The target was a two-component system regulatory protein from Pseudoalteromonas tunicata.

Target sequence: MIKINEVRYIAAIGNYSRIYFSTHSPMNYSSLQKIEQRFDATQFFRINRQQLVNLHYVTAIESWITGGFKITLTCGTELEVSRRQTNHFKQLLNL

Starting nanobody, numbered sequentially: QVQLVESGGGLVQPGRSLRLSCAASGYTGSFLYSAWYRQAPGKQRELVASIRGIDLIEYADSVKGRFTISRDNGKNTVYLQMNSLKPEDTAVYYCNVGANIYWGQGTQVTVSS

Predicted complex (target, then binder):
Amino acid sequence: MIKINEVRYIAAIGNYSRIYFSTHSPMNYSSLQKIEQRFDATQFFRINRQQLVNLHYVTAIESWITGGFKITLTCGTELEVSRRQTNHFKQLLNL
Amino acid sequence: QVQLVESGGGLVQPGRSLRLSCAASGYTGSFLYSAWYRQAPGKQRELVASIRGIDLIEYADSVKGRFTISRDNGKNTVYLQMNSLKPEDTAVYYCNVGANIYWGQGTQVTVSS
């Protein structure tokens, strides 16, 4: 059983995924695409090909030199919103 | 480099309203965590209200139904609408963004007859 509100982000590992909680990151034997279909799009957002982020854990957003965004999570982790995802991300957040 | 400026505090009678504003400058991005804290004399700083993500809002029990937090991402500004003010709301109110990284200088709110 996955406690959705405790998930910070999820990353693809081959055909599987790794779910990042605050202190542990277990493997999940479903693909990132399959997991993405199950989650609420207003809470979890696909930021690039490899990662799905829980927006409740994002504290700050800034433009990044690659043309996308850098996002900072509550734990200090920094992730990148790809250029492909940038327009949808802006619309979602009214930026 | 990042500066937070609170405004809107003051002295008001019980039952009246105030609207606090906190404008962030010197940051080219946006904050998805924004909060208001308050500290009364001799008390610890306490969370009053927070916004995270798109629309996850939390309030202290003592202010629910009376206070409303809101945010304007285009202006990098967070607001606190304070209605039905009580003497117990007297405190210095602080703006916090980016979780615990950036804090304002505080604005005094005094509710007294």
């Amino acid at each position: 059983m996955i406690k959705i509100n405790e998930v910070r982000y999820i990353a693809a590992i081959g055909n599987y995924s790794r779910i990042y909680f605050s202190t542990h990151s277990p493997m999940n034997y479903s693909s990132l695409q399959k997991i993405e279909q199950r989650f609420d799009a207003t809470q979890f957002f696909r930021i690039n090909r490899q990662q799905l982020v829980n927006l409740h854990y994002v504290t700050a957003i800034e433009s990044w030199i690659t043309g996308g965004f850098k996002i900072t999570l509550t734990c200090g982790t920094e992730l990148e919103v790809s250029r492909r995802q940038t327009n949808h991300f802006k619309q979602l957040l009214n930026l | 480099q990042v500066q937070l400026v609170e405004s809107g505090g003051g002295l008001v009678q019980p039952g009246r309203s105030l609207r606090l504003s906190c404008a962030a400058s010197g940051y080219t991005g946006s904050f998805l965590y924004s909060a208001w804290y308050r500290q009364a004399p001799g008390k610890q700083r306490e969370l009053v209200a927070s916004i995270r993500g798109i629309d996850l809002i939390e309030y202290a029990d003592s202010v629910k139904g009376r206070f409303t937090i809101s945010r304007d991402n285009g202006k990098n500004t967070v607001y606190l609408q304070m209605n039905s003010l009580k003497p117990e709301d007297t405190a210095v109110y602080y703006c916090n963004v980016g979780a615990n990284i950036y804090w304002g200088q505080g604005t005094q709110v005094t509710v007294s007859s």

All structures and outcomes here came from computed predictions, not from measurements of binding.

## Step 1: F31W and G98T

In the starting binder, Phe31 of CDR1 rested against target Ala60, and Gly98 of CDR3 grazed target Thr59. Replacing them with Trp and Thr was predicted to be severely damaging. The variant could not be placed reliably on the target. Both substitutions added bulk beside the same target strand, and either may have crowded it.

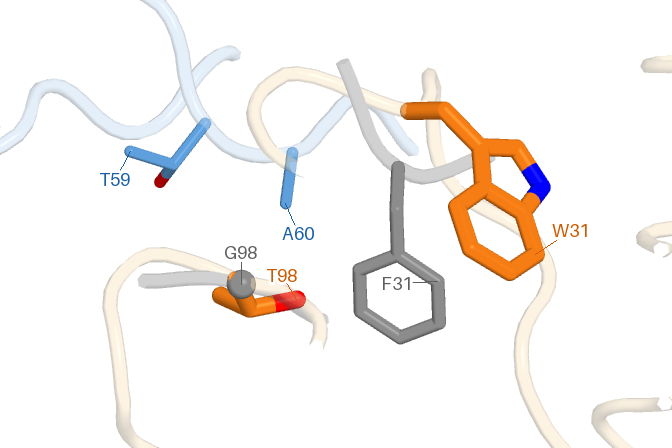
F31W and G98T laid onto the earlier pose near target Thr59 and Ala60, with old side chains gray, new ones orange and target residues blue. Here and below, any dashes link polar atoms that lie close in one sampled model; the discussion ignores those that don't recur across predictions.

## Step 2: F31W and Y33L

F31W was next paired with Y33L. Besides the contact of binder Phe31 with target Ala60, this involved CDR1 Tyr33, which lay against target Thr59 and shared a backbone hydrogen bond with it. The variant was a far poorer predicted binder, with no dependable pose. Trp31 was common to both steps, which cast suspicion on it without isolating its effect.

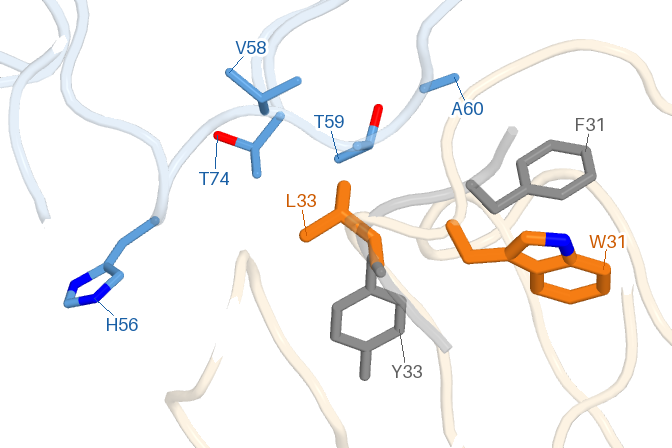
F31W and Y33L laid onto the earlier pose near target Thr59 and Ala60.

## Step 3: L56I

Binder Leu56, in CDR2, leaned against target His56. Exchanging it for its isomer was predicted to be damaging. Ile56 kept the same contact, so the contacts did not explain the decline, although branching closer to the backbone may have suited the loop less well.

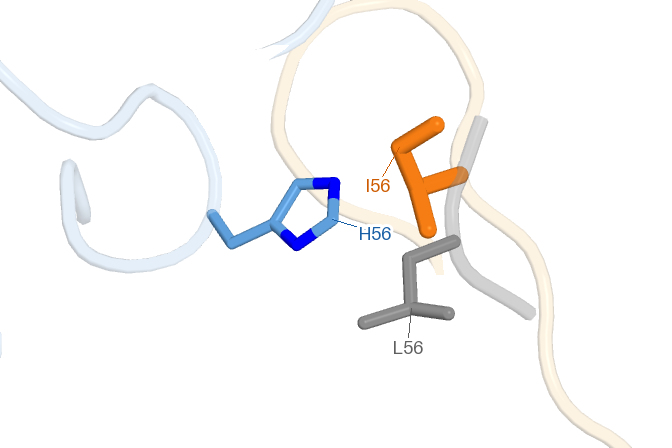
L56I beside target His56.

## Step 4: Y33N

Y33N alone replaced the binder's aromatic ring next to target Thr59 with a small amide. The predicted damage was large, and no credible complex emerged. Asn could in principle have kept the backbone hydrogen bond, so the ring itself probably mattered, consistent with the result for Leu33 in step 2.

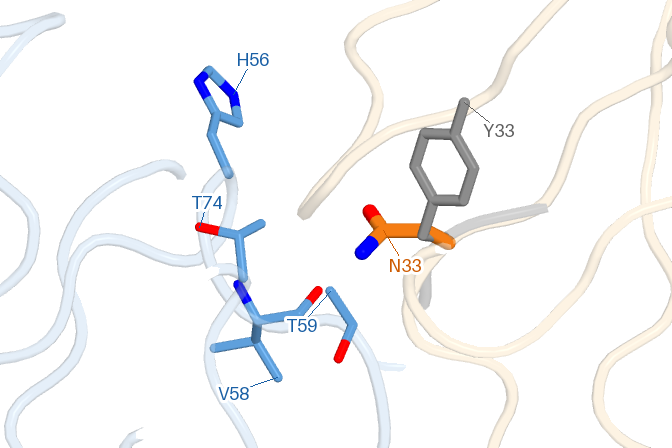
Y33N laid onto the earlier pose near target His56, Val58, Thr59 and Thr74.

## Step 5: Y27S and G53I

Binder Tyr27 in CDR1 contacted target Ala60, while Gly53 in CDR2 only brushed the target's helical Leu55 and His56. Together, Y27S and G53I gave a much poorer predicted binder whose position remained uncertain. Loss of the ring, crowding at position 53, or both could have been responsible.

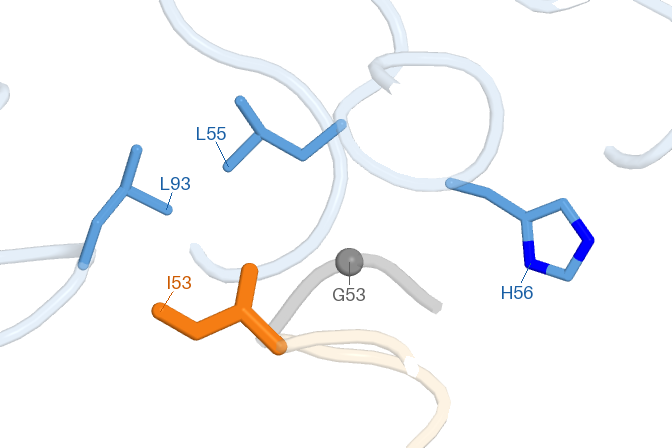
G53I near target Leu55, His56 and Leu93.

## Step 6: S30I

Ser30 in the binder's CDR1 formed a backbone hydrogen bond with target Ile61. S30I was predicted to be advantageous, and the variant became the best design so far. Ile30 preserved that bond and added side-chain contacts with target Ile61, Leu93 and Leu95, while framework Asn73 lost its contact with Leu95. A nonpolar side chain probably covered this hydrophobic patch better than a small hydroxyl group had.

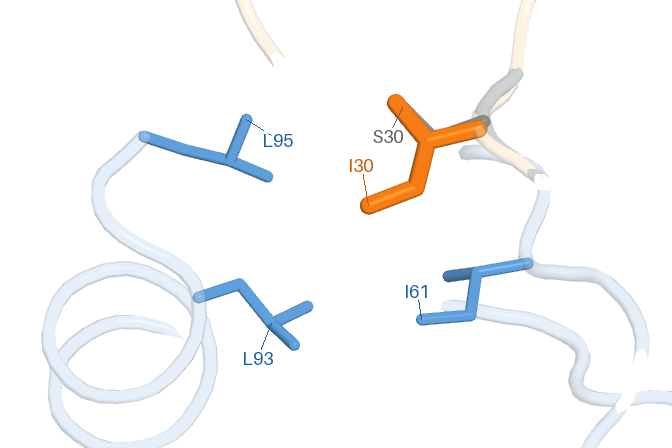
S30I beside target Ile61, Leu93 and Leu95.

## Step 7: A99D and I101K

Two charges were introduced into CDR3, where Ala99 touched target Thr59 and Ile101 had no persistent partner. The pair was predicted to be tolerated, with essentially no change, and was not carried forward. Asp99 only skimmed target Thr59 and Thr74, and Lys101 stayed unengaged, suggesting that neither charge found much to interact with.

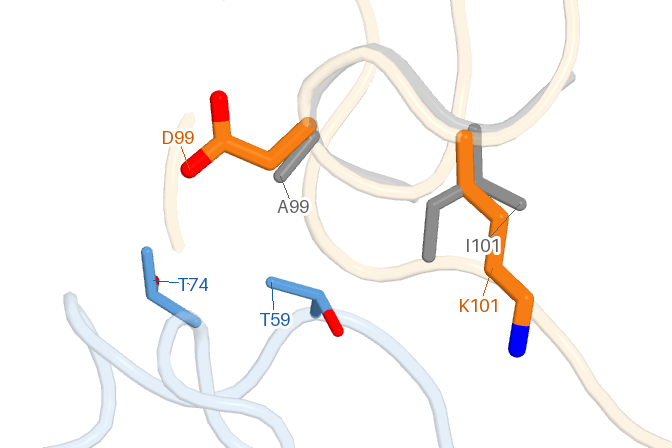
A99D and I101K with target Thr59 and Thr74.

## Step 8: F31S and L56Y

F31S removed the binder ring that met target Ala60, and L56Y placed a ring where Leu had met target His56. Compared with the best design so far, this was a far poorer predicted binder, and its pose was unreliable. Position 31 may have needed the size and shape of Phe, but Tyr56 could also have caused the loss.

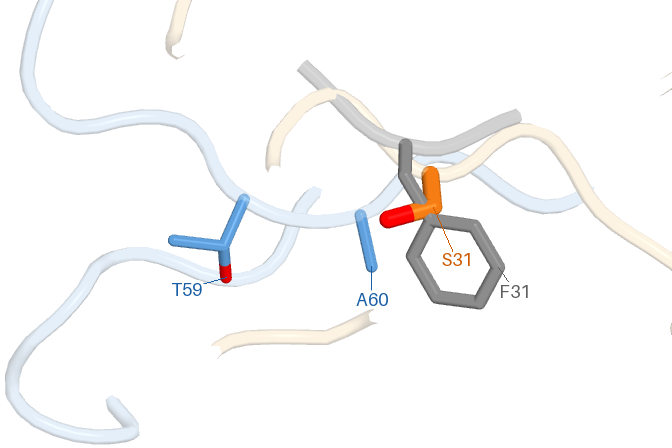
F31S near target Thr59 and Ala60.

## Step 9: G98A

G98A added a methyl group to a CDR3 residue at the margin of target Thr59. It was predicted to be tolerated but brought no gain, and Gly was retained. Ala98 remained marginal, and neighboring Ala99 lost its contact with Thr59. There was apparently room for a methyl group but little for it to do.

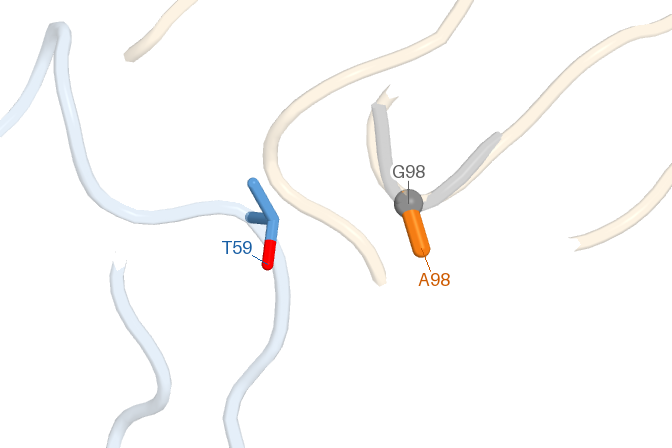
G98A beside target Thr59.

## Step 10: I30Y and L32Y

Two CDR1 residues became tyrosines. Ile30 had contacted target Ile61, Leu93 and Leu95, and Leu32 had contacted Val58, Ile61 and Leu93, each also making a backbone hydrogen bond to the target strand. The combination was predicted to be strongly damaging.

Both backbone bonds survived, but Tyr30 kept only Leu95 as a side-chain partner. Tyr32 added contact with Thr59 and a hydrogen bond to the Leu93 backbone. In CDR2, Gly53 and Asp55 gained hydrogen bonds to target Val58 and His56, respectively, while Ile54 lost target Leu92. The added bonds did not account for the outcome; two large, partly polar rings may have fitted the hydrophobic patch poorly.

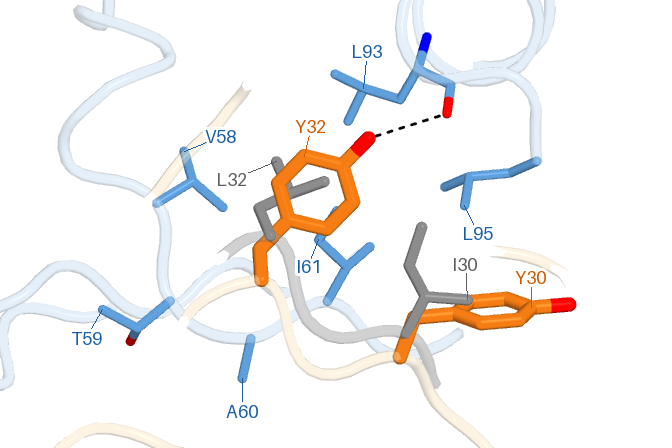
I30Y and L32Y among target Val58, Thr59, Ile61, Leu93 and Leu95.

## Step 11: Y27R and L32R

Arginine replaced both binder Tyr27, which lay along target Ala60 and Glu62, and Leu32, which sat among target Val58, Ile61 and Leu93. The result was a much poorer predicted binder without a trustworthy pose. Burying a charge at position 32 was a plausible cause, though the loss of Tyr27 may have contributed.

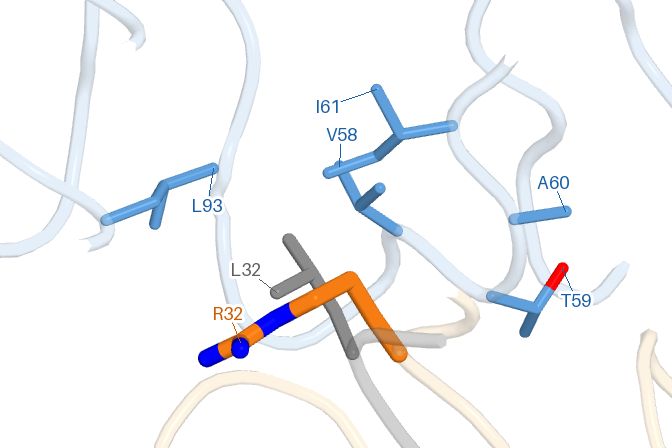
L32R near target Val58, Ile61 and Leu93.

## Step 12: G53A and A99D

A99D returned, this time with G53A. Binder Ala99 had touched target Thr59, and Gly53 had been in faint contact with target Leu55 and His56. The pair was predicted to be advantageous, and both substitutions entered the best design so far.

Asp99 now lay against target Thr74 and hydrogen-bonded to it, while Ala53 lightly met Leu55, Val58 and Leu93. CDR1 contacts also shifted: Thr28 gained a hydrogen bond to target Glu62, Leu32 traded Val58 for Thr59 and Ala60, and Ile30 lost its side-chain contacts with Ile61 and Leu95. Because Asp99 had brought no gain alongside Lys101 in step 7, Ala53 may have helped seat the binder so that Asp99 reached Thr74.

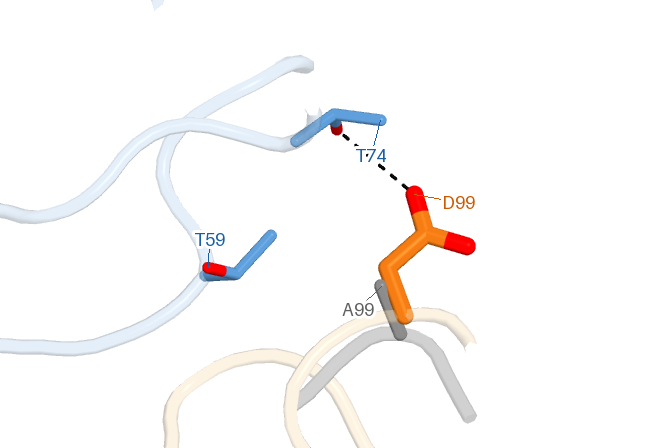
A99D beside target Thr59 and Thr74.

## Step 13: T28G and G98A

T28G removed the binder side chain at the position hydrogen-bonded to target Glu62, and G98A again enlarged the residue bordering target Thr59. Predicted binding was about unchanged, so the pair was tolerated but not adopted. Gly28 and Ala98 made only glancing contacts with those partners, implying that the bond to Glu62 was dispensable.

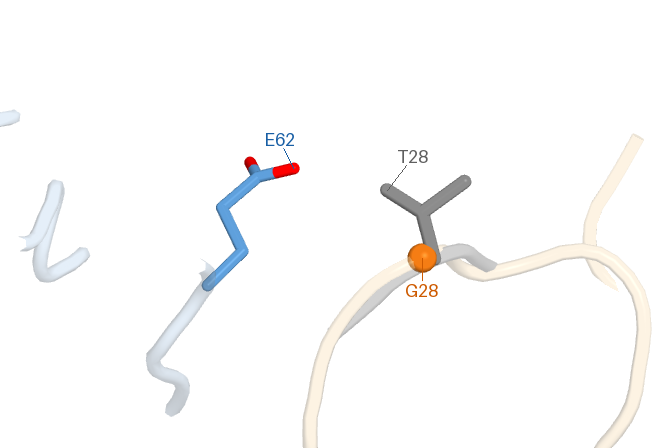
T28G beside target Glu62.

## Step 14: A53L and L56H

Both substitutions fell in CDR2, where Ala53 lightly touched target Leu55, Val58 and Leu93, and Leu56 now only grazed target His56. They were predicted to be highly damaging. Leu53 pressed against Leu55 and Leu93, while the binder's new histidine stayed peripheral. As with Ile53 in step 5, a large side chain may have overfilled a narrow space, but neither was tested alone.

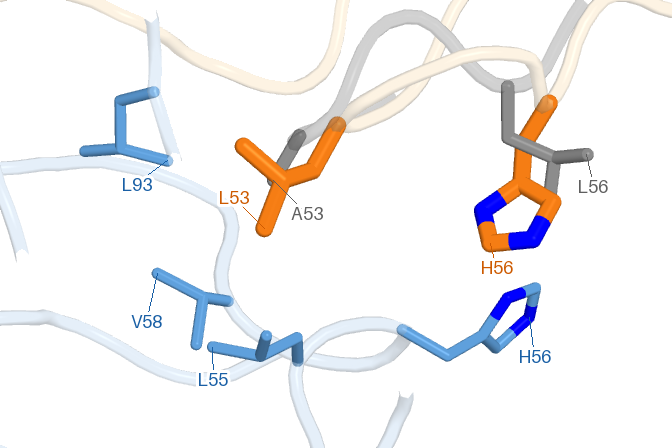
A53L and L56H near target Leu55, His56, Val58 and Leu93.

## Step 15: I30A and R52T

I30A and R52T shortened two binder side chains. Ile30 held its backbone bond to target Ile61, and CDR2 Arg52 lay against target His56 and hydrogen-bonded to its backbone. This variant was a far poorer predicted binder. Ala30 kept the backbone bond, but Thr52 scarcely reached His56, which binder Ile54 now contacted. Losing the long arginine's hydrogen bond was a likely cost, possibly compounded by reduced nonpolar bulk at position 30.

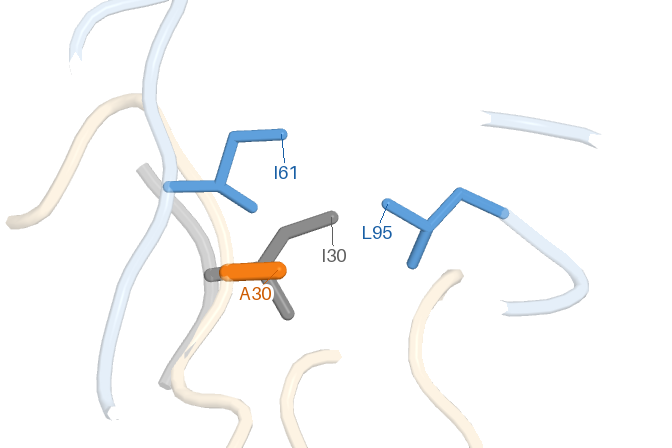
I30A near target Ile61 and Leu95.

## Step 16: I30S and D99A

Two binder positions reverted to their starting residues: Ile30, backbone-bonded to target Ile61, and Asp99, hydrogen-bonded to target Thr74. The double reversion was predicted to be damaging. Ser30 retained the backbone bond, but Ala99 lost Thr74 and only skirted Thr59. Binder Leu32 and Leu56 regained contact with target Val58 and His56, respectively, evidently without compensating. The result agreed with steps 6 and 12 but did not separate the two positions.

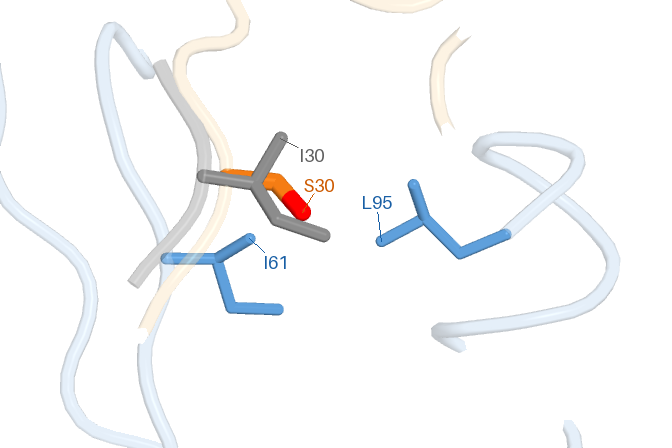
I30S near target Ile61 and Leu95.

## Step 17: A53G and I54L

A53G removed the binder methyl group near target Leu55, Val58 and Leu93, and I54L reshaped the adjacent CDR2 side chain, which rested on Leu55. A poorer predicted binder resulted. Gly53 brushed Leu55 and His56, Leu54 reached Thr42, Leu55 and Leu92, and Ile30 recovered its hydrophobic contacts. However, binder Tyr27 lost Ala60, Thr28 lost its bond to Glu62, and Leu32 lost Thr59. This partial reversal of the step 12 shift suggested that Ala53 influenced how CDR1 sat, although Leu54 could have shared responsibility.

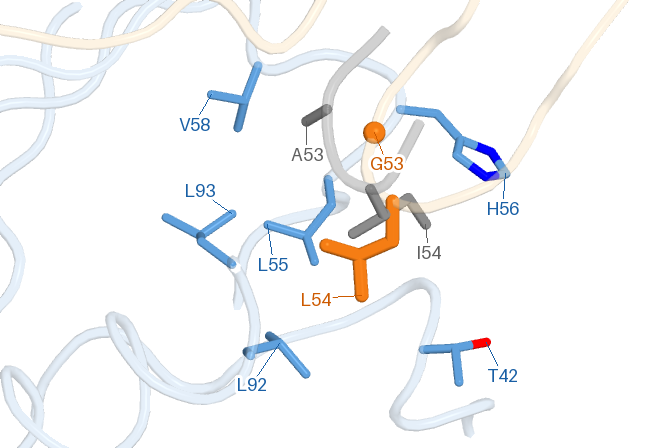
A53G and I54L near target Thr42, Leu55, Leu92 and Leu93.

## Step 18: L56R and I101K

Positive charges replaced CDR2 Leu56, which was at the fringe of target His56, and CDR3 Ile101, which had no lasting target contact. The substitutions were predicted to be advantageous, and both were kept. Arg56 hydrogen-bonded to the backbone of target Thr42, and binder Ile54 gained contact with the same loop residue. Lys101 still had no partner, making the long reach of Arg56 the likelier explanation, although it was not tested alone.

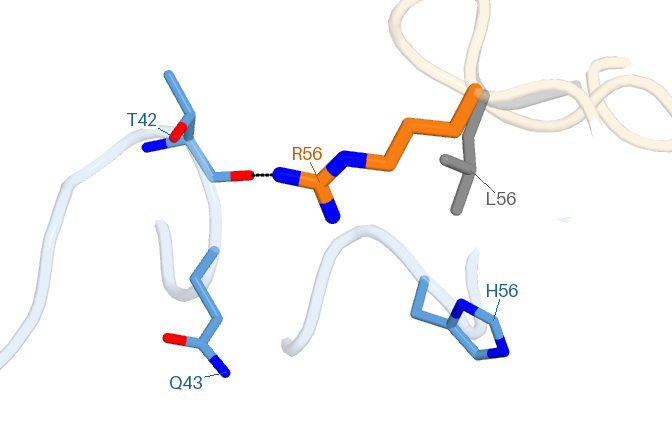
L56R near target Thr42, Gln43 and His56.

## The best design and the target's preferences

The best design overall carried S30I, G53A, L56R, A99D and I101K. It was a far better predicted binder than the starting nanobody, and its interface was modelled with confidence.

Final sequence: QVQLVESGGGLVQPGRSLRLSCAASGYTGIFLYSAWYRQAPGKQRELVASIRAIDRIEYADSVKGRFTISRDNGKNTVYLQMNSLKPEDTAVYYCNVGDNKYWGQGTQVTVSS

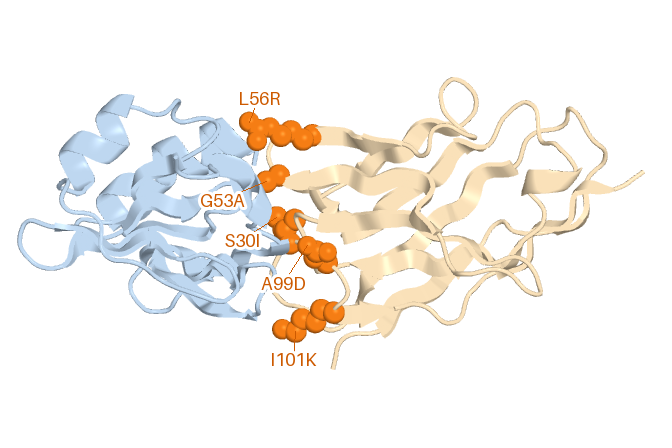
The final complex, with the target pale blue, the binder pale orange and side chains that differ from the start as orange spheres.

The predictions favored a CDR1 laid along the target strand from Thr59 to Glu62, with backbone hydrogen bonds from binder positions 30, 32 and 33. They favored aliphatic Ile30 and Leu32, together with aromatic Tyr27, Phe31 and Tyr33 against Ala60 and Thr59. The single-substitution evidence was clearest for Ile30 and Tyr33, although the final model retained only the backbone bond of Ile30.

In CDR2, the favored arrangement was a small Ala53, a hydrophobic Ile54 against target Thr42 and Leu92, and arginines at 52 and 56 reaching the backbone of target His56 and Thr42. In CDR3, Asp99 supplied a hydrogen bond to target Thr74, while position 101 stayed outside the interface. Binder positions 28 and 98 accepted Gly and Ala, respectively.

The predictions argued against Ile at binder position 56 and against removing the ring at 33. On the weaker evidence of paired substitutions, they also disfavored replacing Tyr27 or Phe31, placing Tyr at 30, introducing a ring or charge at 32, shortening Arg52, and putting large side chains at 53. Additional contacts did not by themselves make a better predicted binder.